The target is a bacterial polymerase beta nucleotidyltransferase domain-containing protein.

Target sequence: MTEEVLESIAQRIARAFQPEKVILFGSYASGMPTPDSDVDILVIMETALRPPERDLIVSDLFRPRPCPMDILVYTPQEVQEQLRKRDPFIAEVLRTGRVLYAQK

Starting antibody Fv, numbered sequentially along each chain: VH: QVQLVESGGGVVQPGRSLRLSCAASGFTFSEYIMHWVRQAPGKGLEWVAVIYEFGDYTSYIESVKGRFTISRDNSKNTLYLQMNSLRVEDTAVYYCALGSYIVKQDFSNWGQGTLVTVSS VL: DVVMTQSPLSLAVTLGQPASISCRSTQSLQSRYGVSYLNWFQQRPGQSPRRLIYKASNRASGVPDRFSGSESGTDFTLKISRVEAEDVGLYYCMQDESKTLTFGQGTKVEIK

Predicted starting complex, target first:
């Protein structure tokens, strides 16, 4: 997995959906991936779709898949709600994740 | 409207090289994934390779890795397949096919194909 | 390394009668989000292929409603409700769930 492929993934999401942010997390963000590791992606964007449908439409961008991928989509409001609830997952992703794309 | 036209096929001996071209028109070429798919005479379809919109990702079937290179020139609206170290089993009609990250549009258009014959 | 196996490899059908083609995958084609990435293609004699079905059951643009797709586990079926003369040709399933795209061997449909 190269930096060029990670940037390509983020730019494809950015062009298709105009998200606020695309954040790499998990082992690829920490620099300790194994051959079996997924590329873990959090997409923060406005959407009226239900959660399973959001993840699917973003996942559809990658056929064939360049790598094993785990894609999660949250709205900005949902991120703020999880932070208010002190959800450890979202807080950790925002603290240690690597921003691949951010809207100006 | 959308048109894809392959060229560069021919008869060559094993071990030689050929370069196929696929000229695209009627759409914004740089926004689309492109595939090569081949069909040996009397045989089924076999996917060969894919290239993403900006050439930043490529993938191949195992049998052609190291021998074939897919590339594109978005300024010329042209897709390429460089085929080196050709083998008899590479004999096929080669199609370029339009791909898309929008599932409904994927594989929506195909060229008419160009024949590559590898024989001694 | 996903293998797609079609059955039958050849099918002779009377005009106006139904036809059914099966395709089996060695692996699940269902994404973690519940959608199966299975396509059906048609290739009429002397022509380039065209896609009929995507995501196992959705008709591509311009495909007549006599064509339908269904699934059960790793088994997939293309049905033609009433075969017409223009339906003669080769039919292929293809999976696009993995890092490579793989086609089935093809099924030849003829009018008897």
């Amino acid at each position: 997995m190269t930096e060029e492929v990670l940037e390509s993934i983020a730019q494809r999401i950015a062009r298709a959906f105009q998200p606020e942010k695309v954040i790499l997390f998990g082992s690829y963000a920490s620099g300790m991936p194994t051959p079996d590791s997924d590329v873990d992606i959090l997409v923060i964007m406005e959407t009226a779709l239900r959660p399973p449908e959001r993840d699917l439409i973003v996942s559809d961008l990658f056929r064939p898949r360049p790598c094993p991928m785990d894609i999660l989509v949250y709205t900005p409001q949902e991120v703020q709600e999880q932070l208010r609830k002190r959800d450890p997952f979202i807080a950790e992703v925002l603290r240690t994740g690597r921003v691949l794309y951010a809207q100006k | 409207q959308v048109q894809l036209v392959e060229s560069g096929g021919g008869v060559v001996q094993p071990g030689r090289s050929l370069r196929l071209s696929c000229a695209a028109s009627g759409f914004t070429f740089s926004e689309y994934i492109m595939h090569w798919v081949r069909q040996a005479p009397g045989k089924g379809l076999e996917w060969v390779a894919v290239i993403y919109e900006f050439g930043d990702y490529t993938s191949y079937i195992e049998s052609v890795k190291g021998r074939f290179t897919i590339s594109r020139d978005n300024s010329k609206n042209t897709l390429y397949l460089q085929m080196n170290s050709l083998r008899v089993e590479d004999t096929a009609v080669y199609y370029c096919a339009l791909g898309s990250y929008i599932v409904k549009q994927d594989f929506s258009n195909w060229g008419q194909g160009t024949l590559v014959t590898v024989s001694s | 390394d996903v293998v797609m196996t079609q059955s039958p490899l050849s099918l002779a059908v009377t005009l106006g009668q139904p036809a059914s083609i099966s395709c089996r995958s060695t692996q699940s084609l269902q994404s973690r989000y519940g959608v199966s990435y299975l396509n059906w293609f048609q290739q009429r004699p002397g022509q380039s292929p065209r896609r009929l079905i995507y995501k196992a059951s959705n008709r591509a643009s311009g495909v007549p409603d006599r064509f339908s797709g269904s699934e059960s586990g790793t088994d997939f079926t293309l049905k033609i409700s009433r075969v017409e003369a223009e339906d003669v040709g080769l039919y292929y399933c293809m999976q696009d769930e993995s890092k490579t795209l793989t086609f089935g061997q093809g099924t030849k449909v003829e009018i008897k």

All structures and binding changes here were predicted by computer, not measured in the lab.

## Mutant 1

As a result of heavy Y52N/D106E and light R32T, much predicted affinity was lost. Heavy Y52 (CDR-H2) had rested against target R12 and hydrogen-bonded to the P64 backbone. Heavy D106 (CDR-H3) and light R32 (CDR-L1) had formed salt bridges with target R63 and D70, respectively. The mutant could not be placed reliably, leaving the cause unresolved, and the starting design remained the current lead.

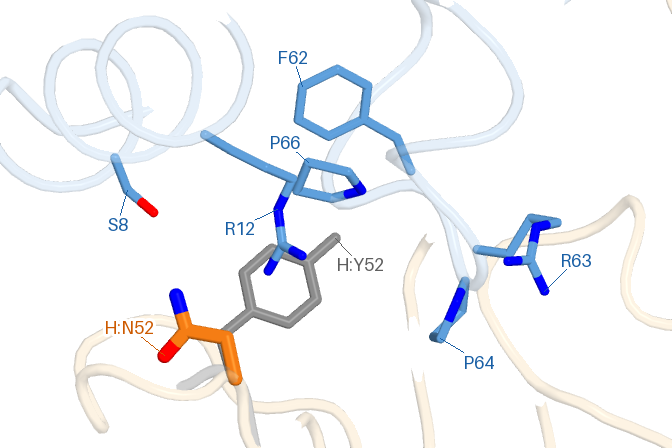
Heavy Y52N laid onto the earlier pose near target R12 and P64, with the old side chain gray, the new one orange and target residues blue. Here and below, any dashes link polar atoms that lie close in one sampled model; the text counts only contacts that most of the models share.

## Mutant 2

With heavy Y52I/Y101D, predicted binding suffered badly, and no dependable pose emerged. Heavy Y101 (CDR-H3) had covered target A16 and L61, a nonpolar patch that probably suits aspartate poorly. Heavy position 52 also lost its ring again, so either edit could have been responsible.

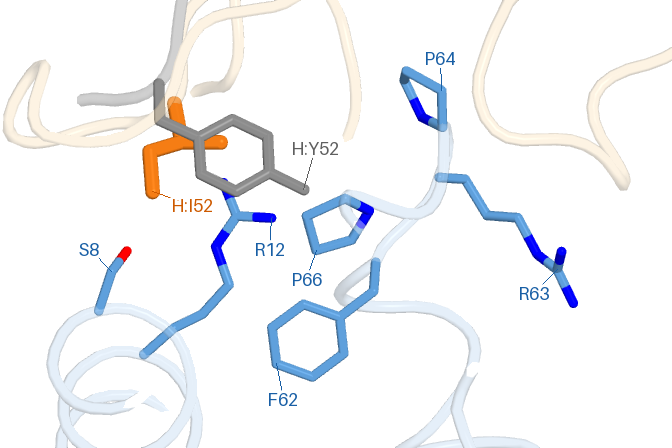
Heavy Y52I near target R12, F62 and P64.

## Mutant 3

Under heavy D106S and light D96S/L101G, modelled affinity fell sharply. Both aspartates had paired with target R63, while light L101 (CDR-L3) had lain against target P64. The new pose was uncertain, but removing charge partners and nonpolar cover together plausibly undermined the hold on this loop.

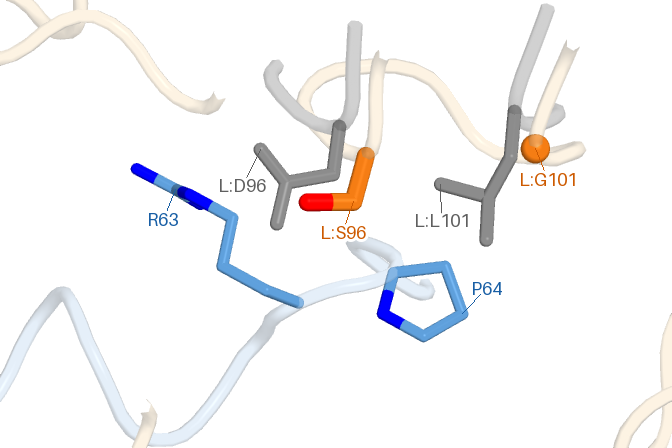
Light D96S/L101G near target R63 and P64.

## Mutant 4

Heavy Y57S/Y101F and light R32D were introduced, and the predicted outcome was a steep decline, with no trustworthy pose. Serine removed the heavy Y57 ring from target P66, and phenylalanine removed the heavy Y101 hydroxyl. Light R32D may have turned attraction to target D70 into repulsion.

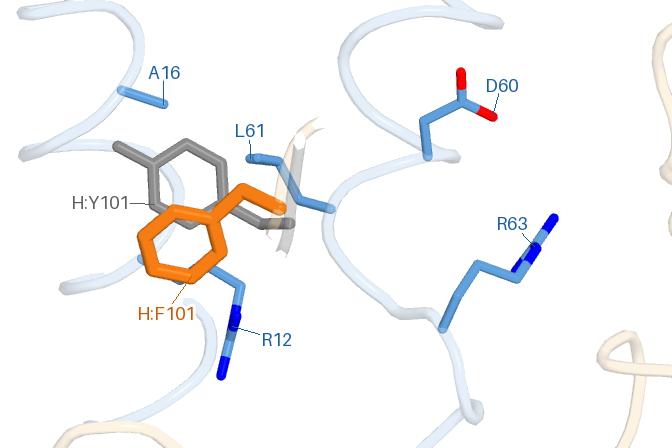
Heavy Y101F near target A16, L61 and R63.

## Mutant 5

As a result of heavy Y52F/I102S, predicted affinity was neither gained nor lost. Heavy F52 still leaned on target R12 but lacked the hydrogen bond to P64, suggesting that the hydroxyl was dispensable. Heavy position 102 only grazed target R63 with either side chain. The current lead stayed.

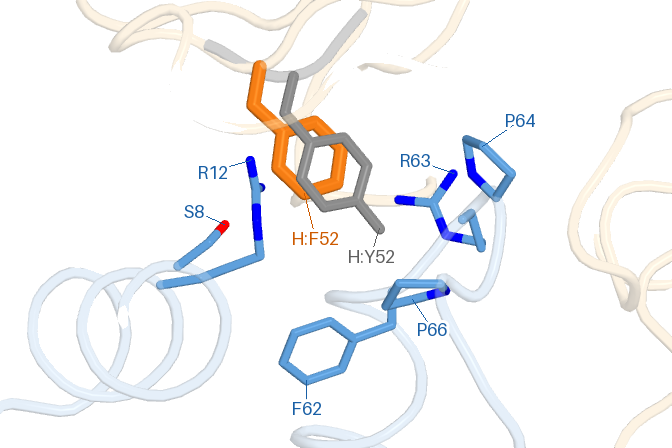
Heavy Y52F near target R12 and P64.

## Mutant 6

With light Y33R/Y37T/E97Q, computed binding suffered. In CDR-L1, light Y33 had lain along target D55, L56 and S59 and hydrogen-bonded to the I71 backbone. Arginine gave up that bond but paired with target D55. Light Y37 had contacted target D60 and R63, whereas the shorter threonine made no lasting contact, a plausible source of the decline. Light position 97 remained peripheral.

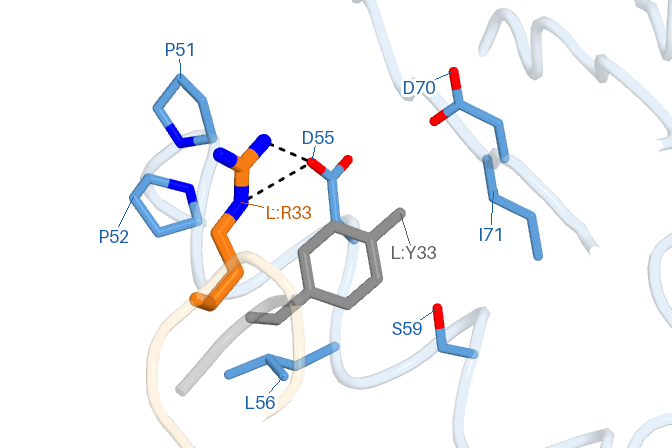
Light Y33R near target P52, D55 and L56.

## Mutant 7

Under heavy Y52I and light Y33V, predicted affinity dropped far, and the pose became unreliable. Smaller branched side chains replaced the rings against target R12 and L56. Every mutant with a nonaromatic residue at heavy position 52 had now fared badly, though always alongside other edits.

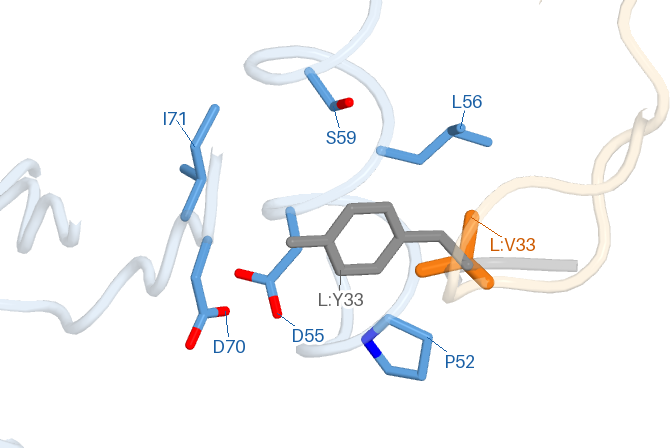
Light Y33V laid onto the earlier pose near target D55, L56 and I71.

## Mutant 8

Heavy S100E and light S31T brought essentially no change in expected binding and were not kept. Heavy position 100 hydrogen-bonded to target R63 through its backbone, which glutamate could do equally well. Light position 31 stayed marginal, brushing target R65 instead of L56.

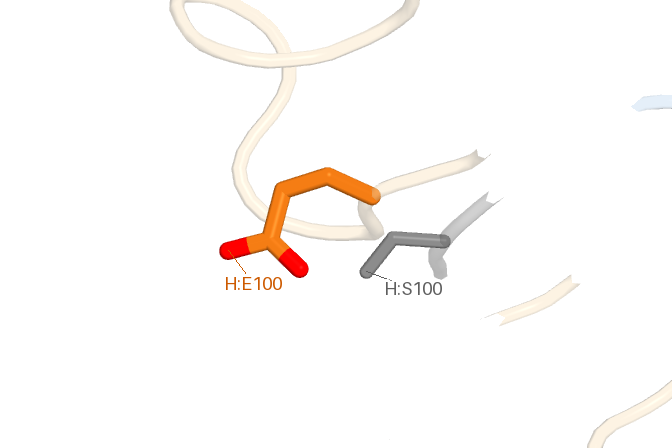
Heavy S100E, with no target residue close enough to be drawn.

## Mutant 9

After heavy E53F/Y101R and light K99L, predicted affinity was about the same. Heavy position 53 traded salt bridges with target R12 and R15 for packing against R12 and F62, while heavy R101 largely withdrew from the nonpolar patch. In CDR-L3, light K99 had only skimmed the target loop, but leucine settled against R65 and C67. Gains and losses may have cancelled, and the current lead stood.

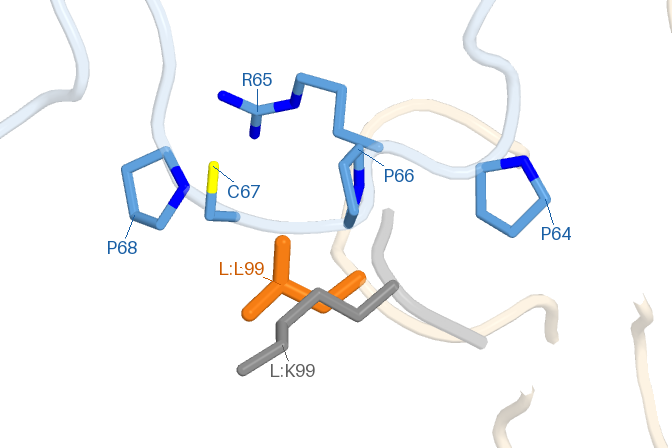
Light K99L beside target R65, P66 and C67.

## Mutant 10

With light R32Q/Y33W/S98R, modelled binding was largely unaffected. Light Q32 replaced the salt bridge to target D70 with a hydrogen bond, so a charge did not appear essential there. Light W33 covered much the same surface as tyrosine and hydrogen-bonded to target D55. Light R98 bonded to target R65, backbone to backbone. None was carried forward.

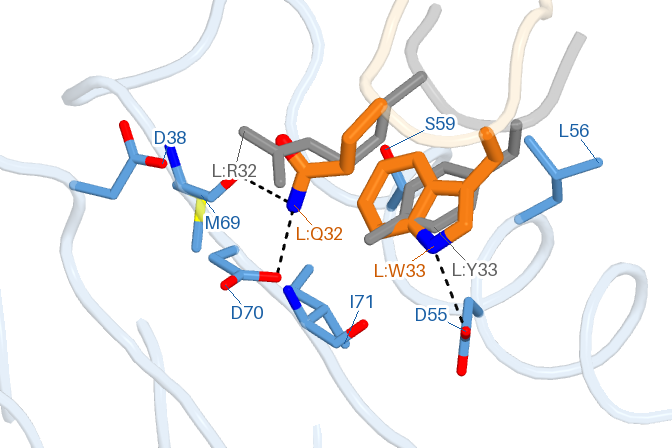
Light R32Q/Y33W near target D55, L56, D70 and I71.

## Mutant 11

Under heavy E31K and light K99M, predicted affinity moved upward, and this mutant became the current lead. Light M99 lay against target R65, C67 and P68, and neighboring light E97 and S98 gained backbone hydrogen bonds to R65. A flexible, uncharged side chain probably suited this arginine-bearing loop better than lysine. Heavy position 31 (CDR-H1) had no stable contact before or after, but its contribution could not be excluded.

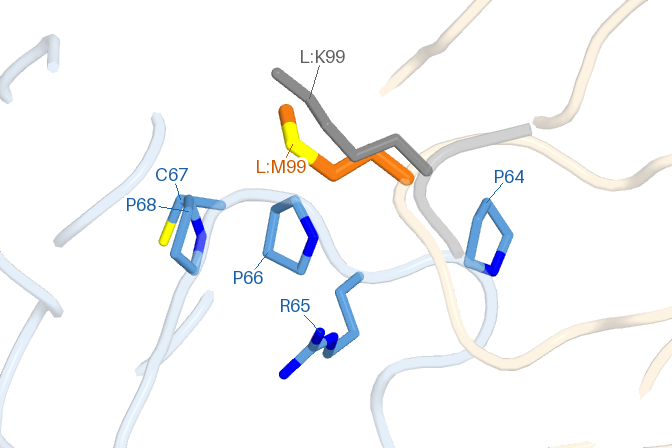
Light K99M beside target R65, C67 and P68.

## Mutant 12

Heavy F54Y and light L101Y were made next. The outcome for computed binding was an improvement, and both joined the current lead. The tyrosines kept their predecessors' partners, target R15 and P64 respectively. Heavy Y57 gained a hydrogen bond to the target R65 backbone, but heavy S100 and light S98 lost their backbone bonds, so the contacts did not clearly explain the gain.

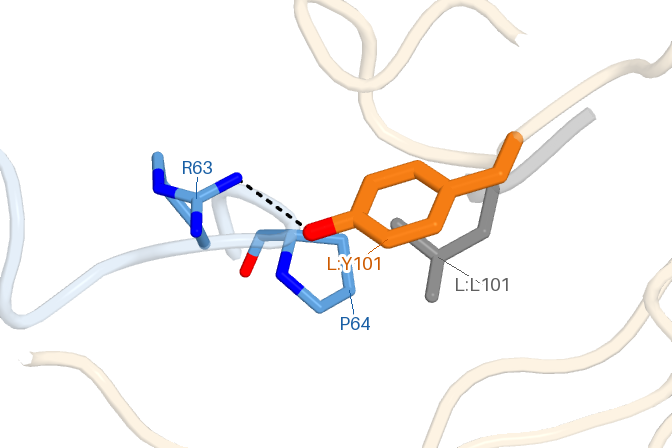
Light L101Y near target R63 and P64.

## Mutant 13

Heavy Y101R/Q105E/S108G left predicted affinity about level and was not retained. Heavy R101 touched target L61 as tyrosine had, perhaps through the nonpolar stem of its side chain. Heavy positions 105 and 108 made no persistent contact in either form.

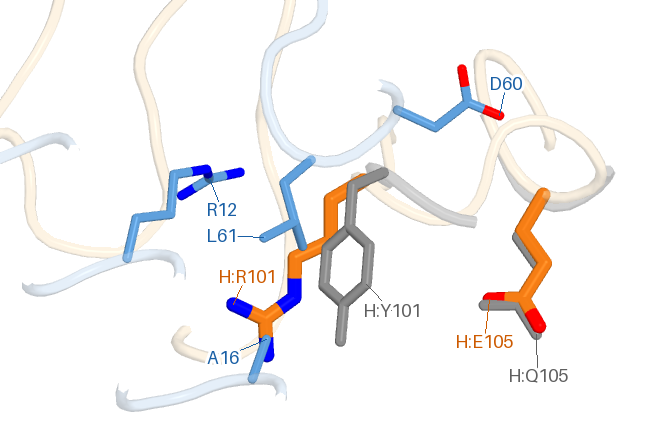
Heavy Y101R/Q105E with target A16, D60 and L61.

## Mutant 14

With heavy D56N and light Y33M, predicted binding suffered heavily. In the current lead, heavy D56 (CDR-H2) had hydrogen-bonded to target S8 and paired with R15. Neutral asparagine lost the salt bridge and bonded to target Q11 instead. Light M33 reached target P52 but gave up S59 and the I71 backbone bond. Heavy D106 also lost its pairing with target R63. No single loss could be blamed.

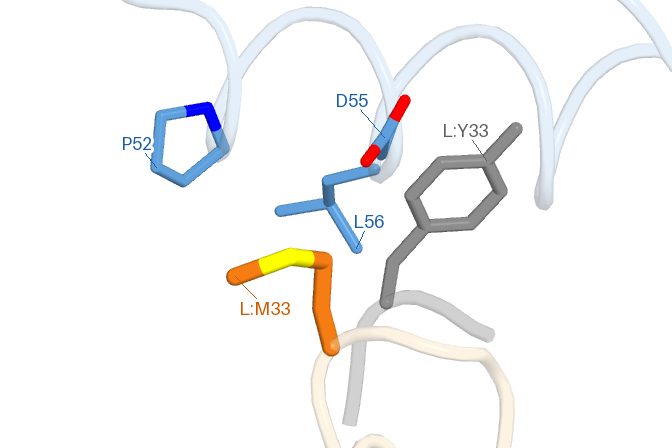
Light Y33M near target P52, D55 and L56, with the old binder laid onto the new pose.

## Mutant 15

Under heavy Y57F and light V35I, modelled affinity hardly moved, and the current lead was unchanged. Heavy F57 stayed on target P66 without the hydrogen bond to R65, and light I35 covered target L56 as valine had. Nonpolar contact seemed sufficient at both sites. The salt bridge from heavy D106 vanished here too, so its loss alone probably did not explain the previous decline.

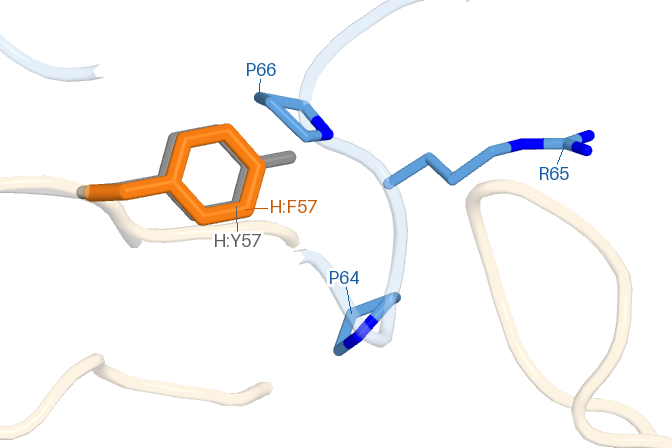
Heavy Y57F beside target R65 and P66.

## Mutant 16

Heavy Y101F was combined with light M99K/Y101L, and the predicted outcome was a large decline. Heavy F101 kept its contact with target L61, and light L101 stayed on P64, but light K99 again only skimmed the target loop. Both light edits restored starting residues, undoing part of each earlier gain. That may account for the fall, although heavy Y101F had also appeared in a poor mutant before.

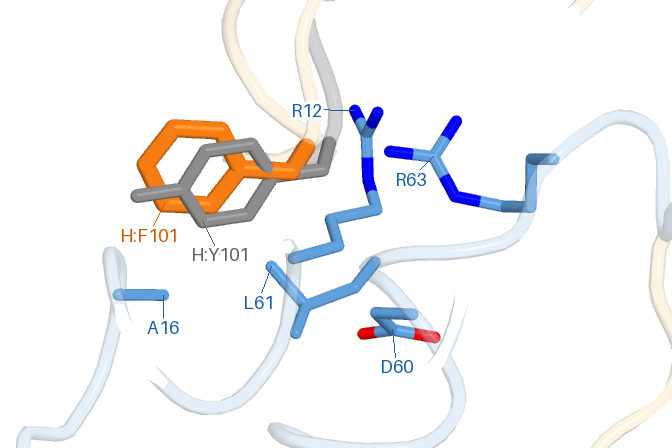
Heavy Y101F near target A16, L61 and R63.

## Mutant 17

Following heavy Y54L/V103P and light M99E, expected affinity was roughly unchanged, and the edits were dropped. Heavy L54 still met target R15, but heavy P103 lost valine's close fit against target D60 and R63. Light E99 only brushed the target loop. The thinner contacts did not explain the steady result, which cautioned against treating light M99 as indispensable.

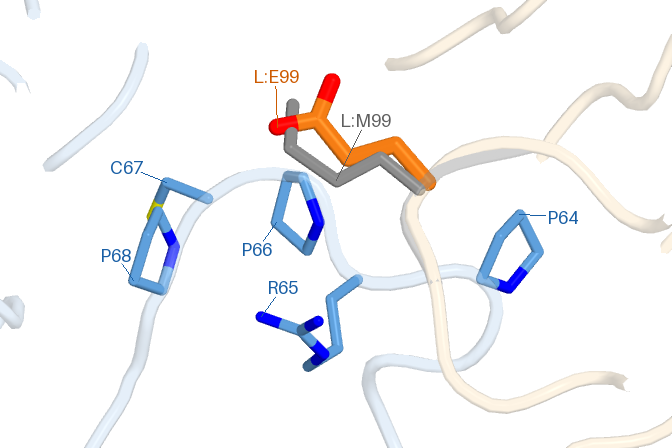
Light M99E beside target R65, C67 and P68.

## Mutant 18

With heavy Y57M and light Y33I/Y101V, predicted binding improved, giving a new lead. Heavy M57 gave up the hydrogen bond to target R65 but kept P66 and reached V5 and I9, hydrophobic helix residues well suited to methionine. Light I33 exchanged target S59 and the I71 bond for contact with P52, while light V101 stayed on target P64. Heavy Y52 also gained contacts with target R63 and P66. Added nonpolar packing may have driven the gain, though no edit was isolated.

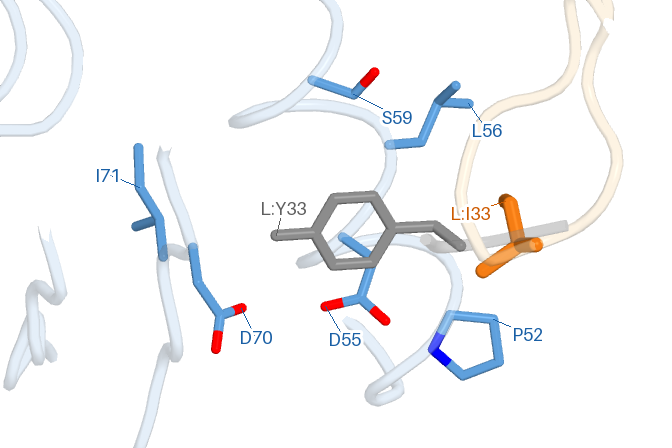
Light Y33I near target P52, D55 and L56.

## What the predictions favor

Mutant 18 was the best design overall, with far better predicted binding than the start. It carried heavy E31K/F54Y/Y57M and light Y33I/K99M/L101V.

Final sequence: VH: QVQLVESGGGVVQPGRSLRLSCAASGFTFSKYIMHWVRQAPGKGLEWVAVIYEYGDMTSYIESVKGRFTISRDNSKNTLYLQMNSLRVEDTAVYYCALGSYIVKQDFSNWGQGTLVTVSS VL: DVVMTQSPLSLAVTLGQPASISCRSTQSLQSRIGVSYLNWFQQRPGQSPRRLIYKASNRASGVPDRFSGSESGTDFTLKISRVEAEDVGLYYCMQDESMTVTFGQGTKVEIK

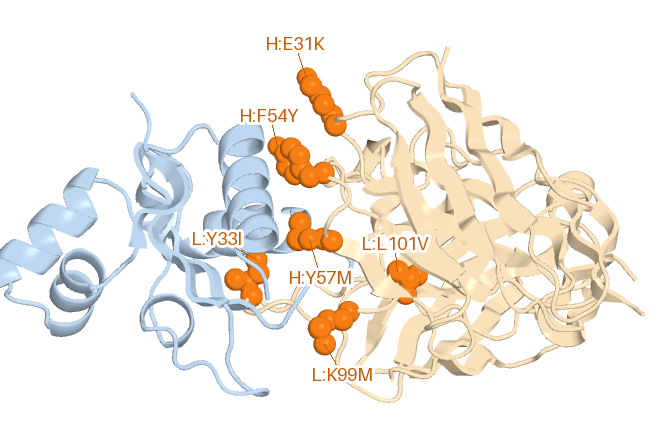
The final complex, with the target pale blue, the binder pale orange and side chains that differ from the start as orange spheres.

The predictions favored surrounding the target loop from R63 to P68. Heavy D106 and light D96 supplied acidic partners for target R63, and light Y37 spanned target D60 and R63. Light position 101 covered target P64 with valine, leucine or tyrosine. Light position 99 packed best against the loop with methionine or leucine, although glutamate was tolerated.

Along the target's first helix, the models favored an aromatic ring at heavy position 52 against R12 and methionine at heavy position 57, reaching V5 and I9. Near target D55, D60 and D70, light R32 and K55 provided positive charge, with glutamine tolerated at light position 32. Light I33 and V35 covered target L56, but position 33 depended on context: tyrosine and tryptophan also served, while valine, methionine and arginine appeared only in weaker mutants.

Because edits came in groups, the warnings remained inferences. The predictions argued against removing the ring from heavy position 52, stripping both aspartates from around target R63, shortening light Y37, placing an acid opposite target D70, or putting aspartate or phenylalanine at heavy position 101.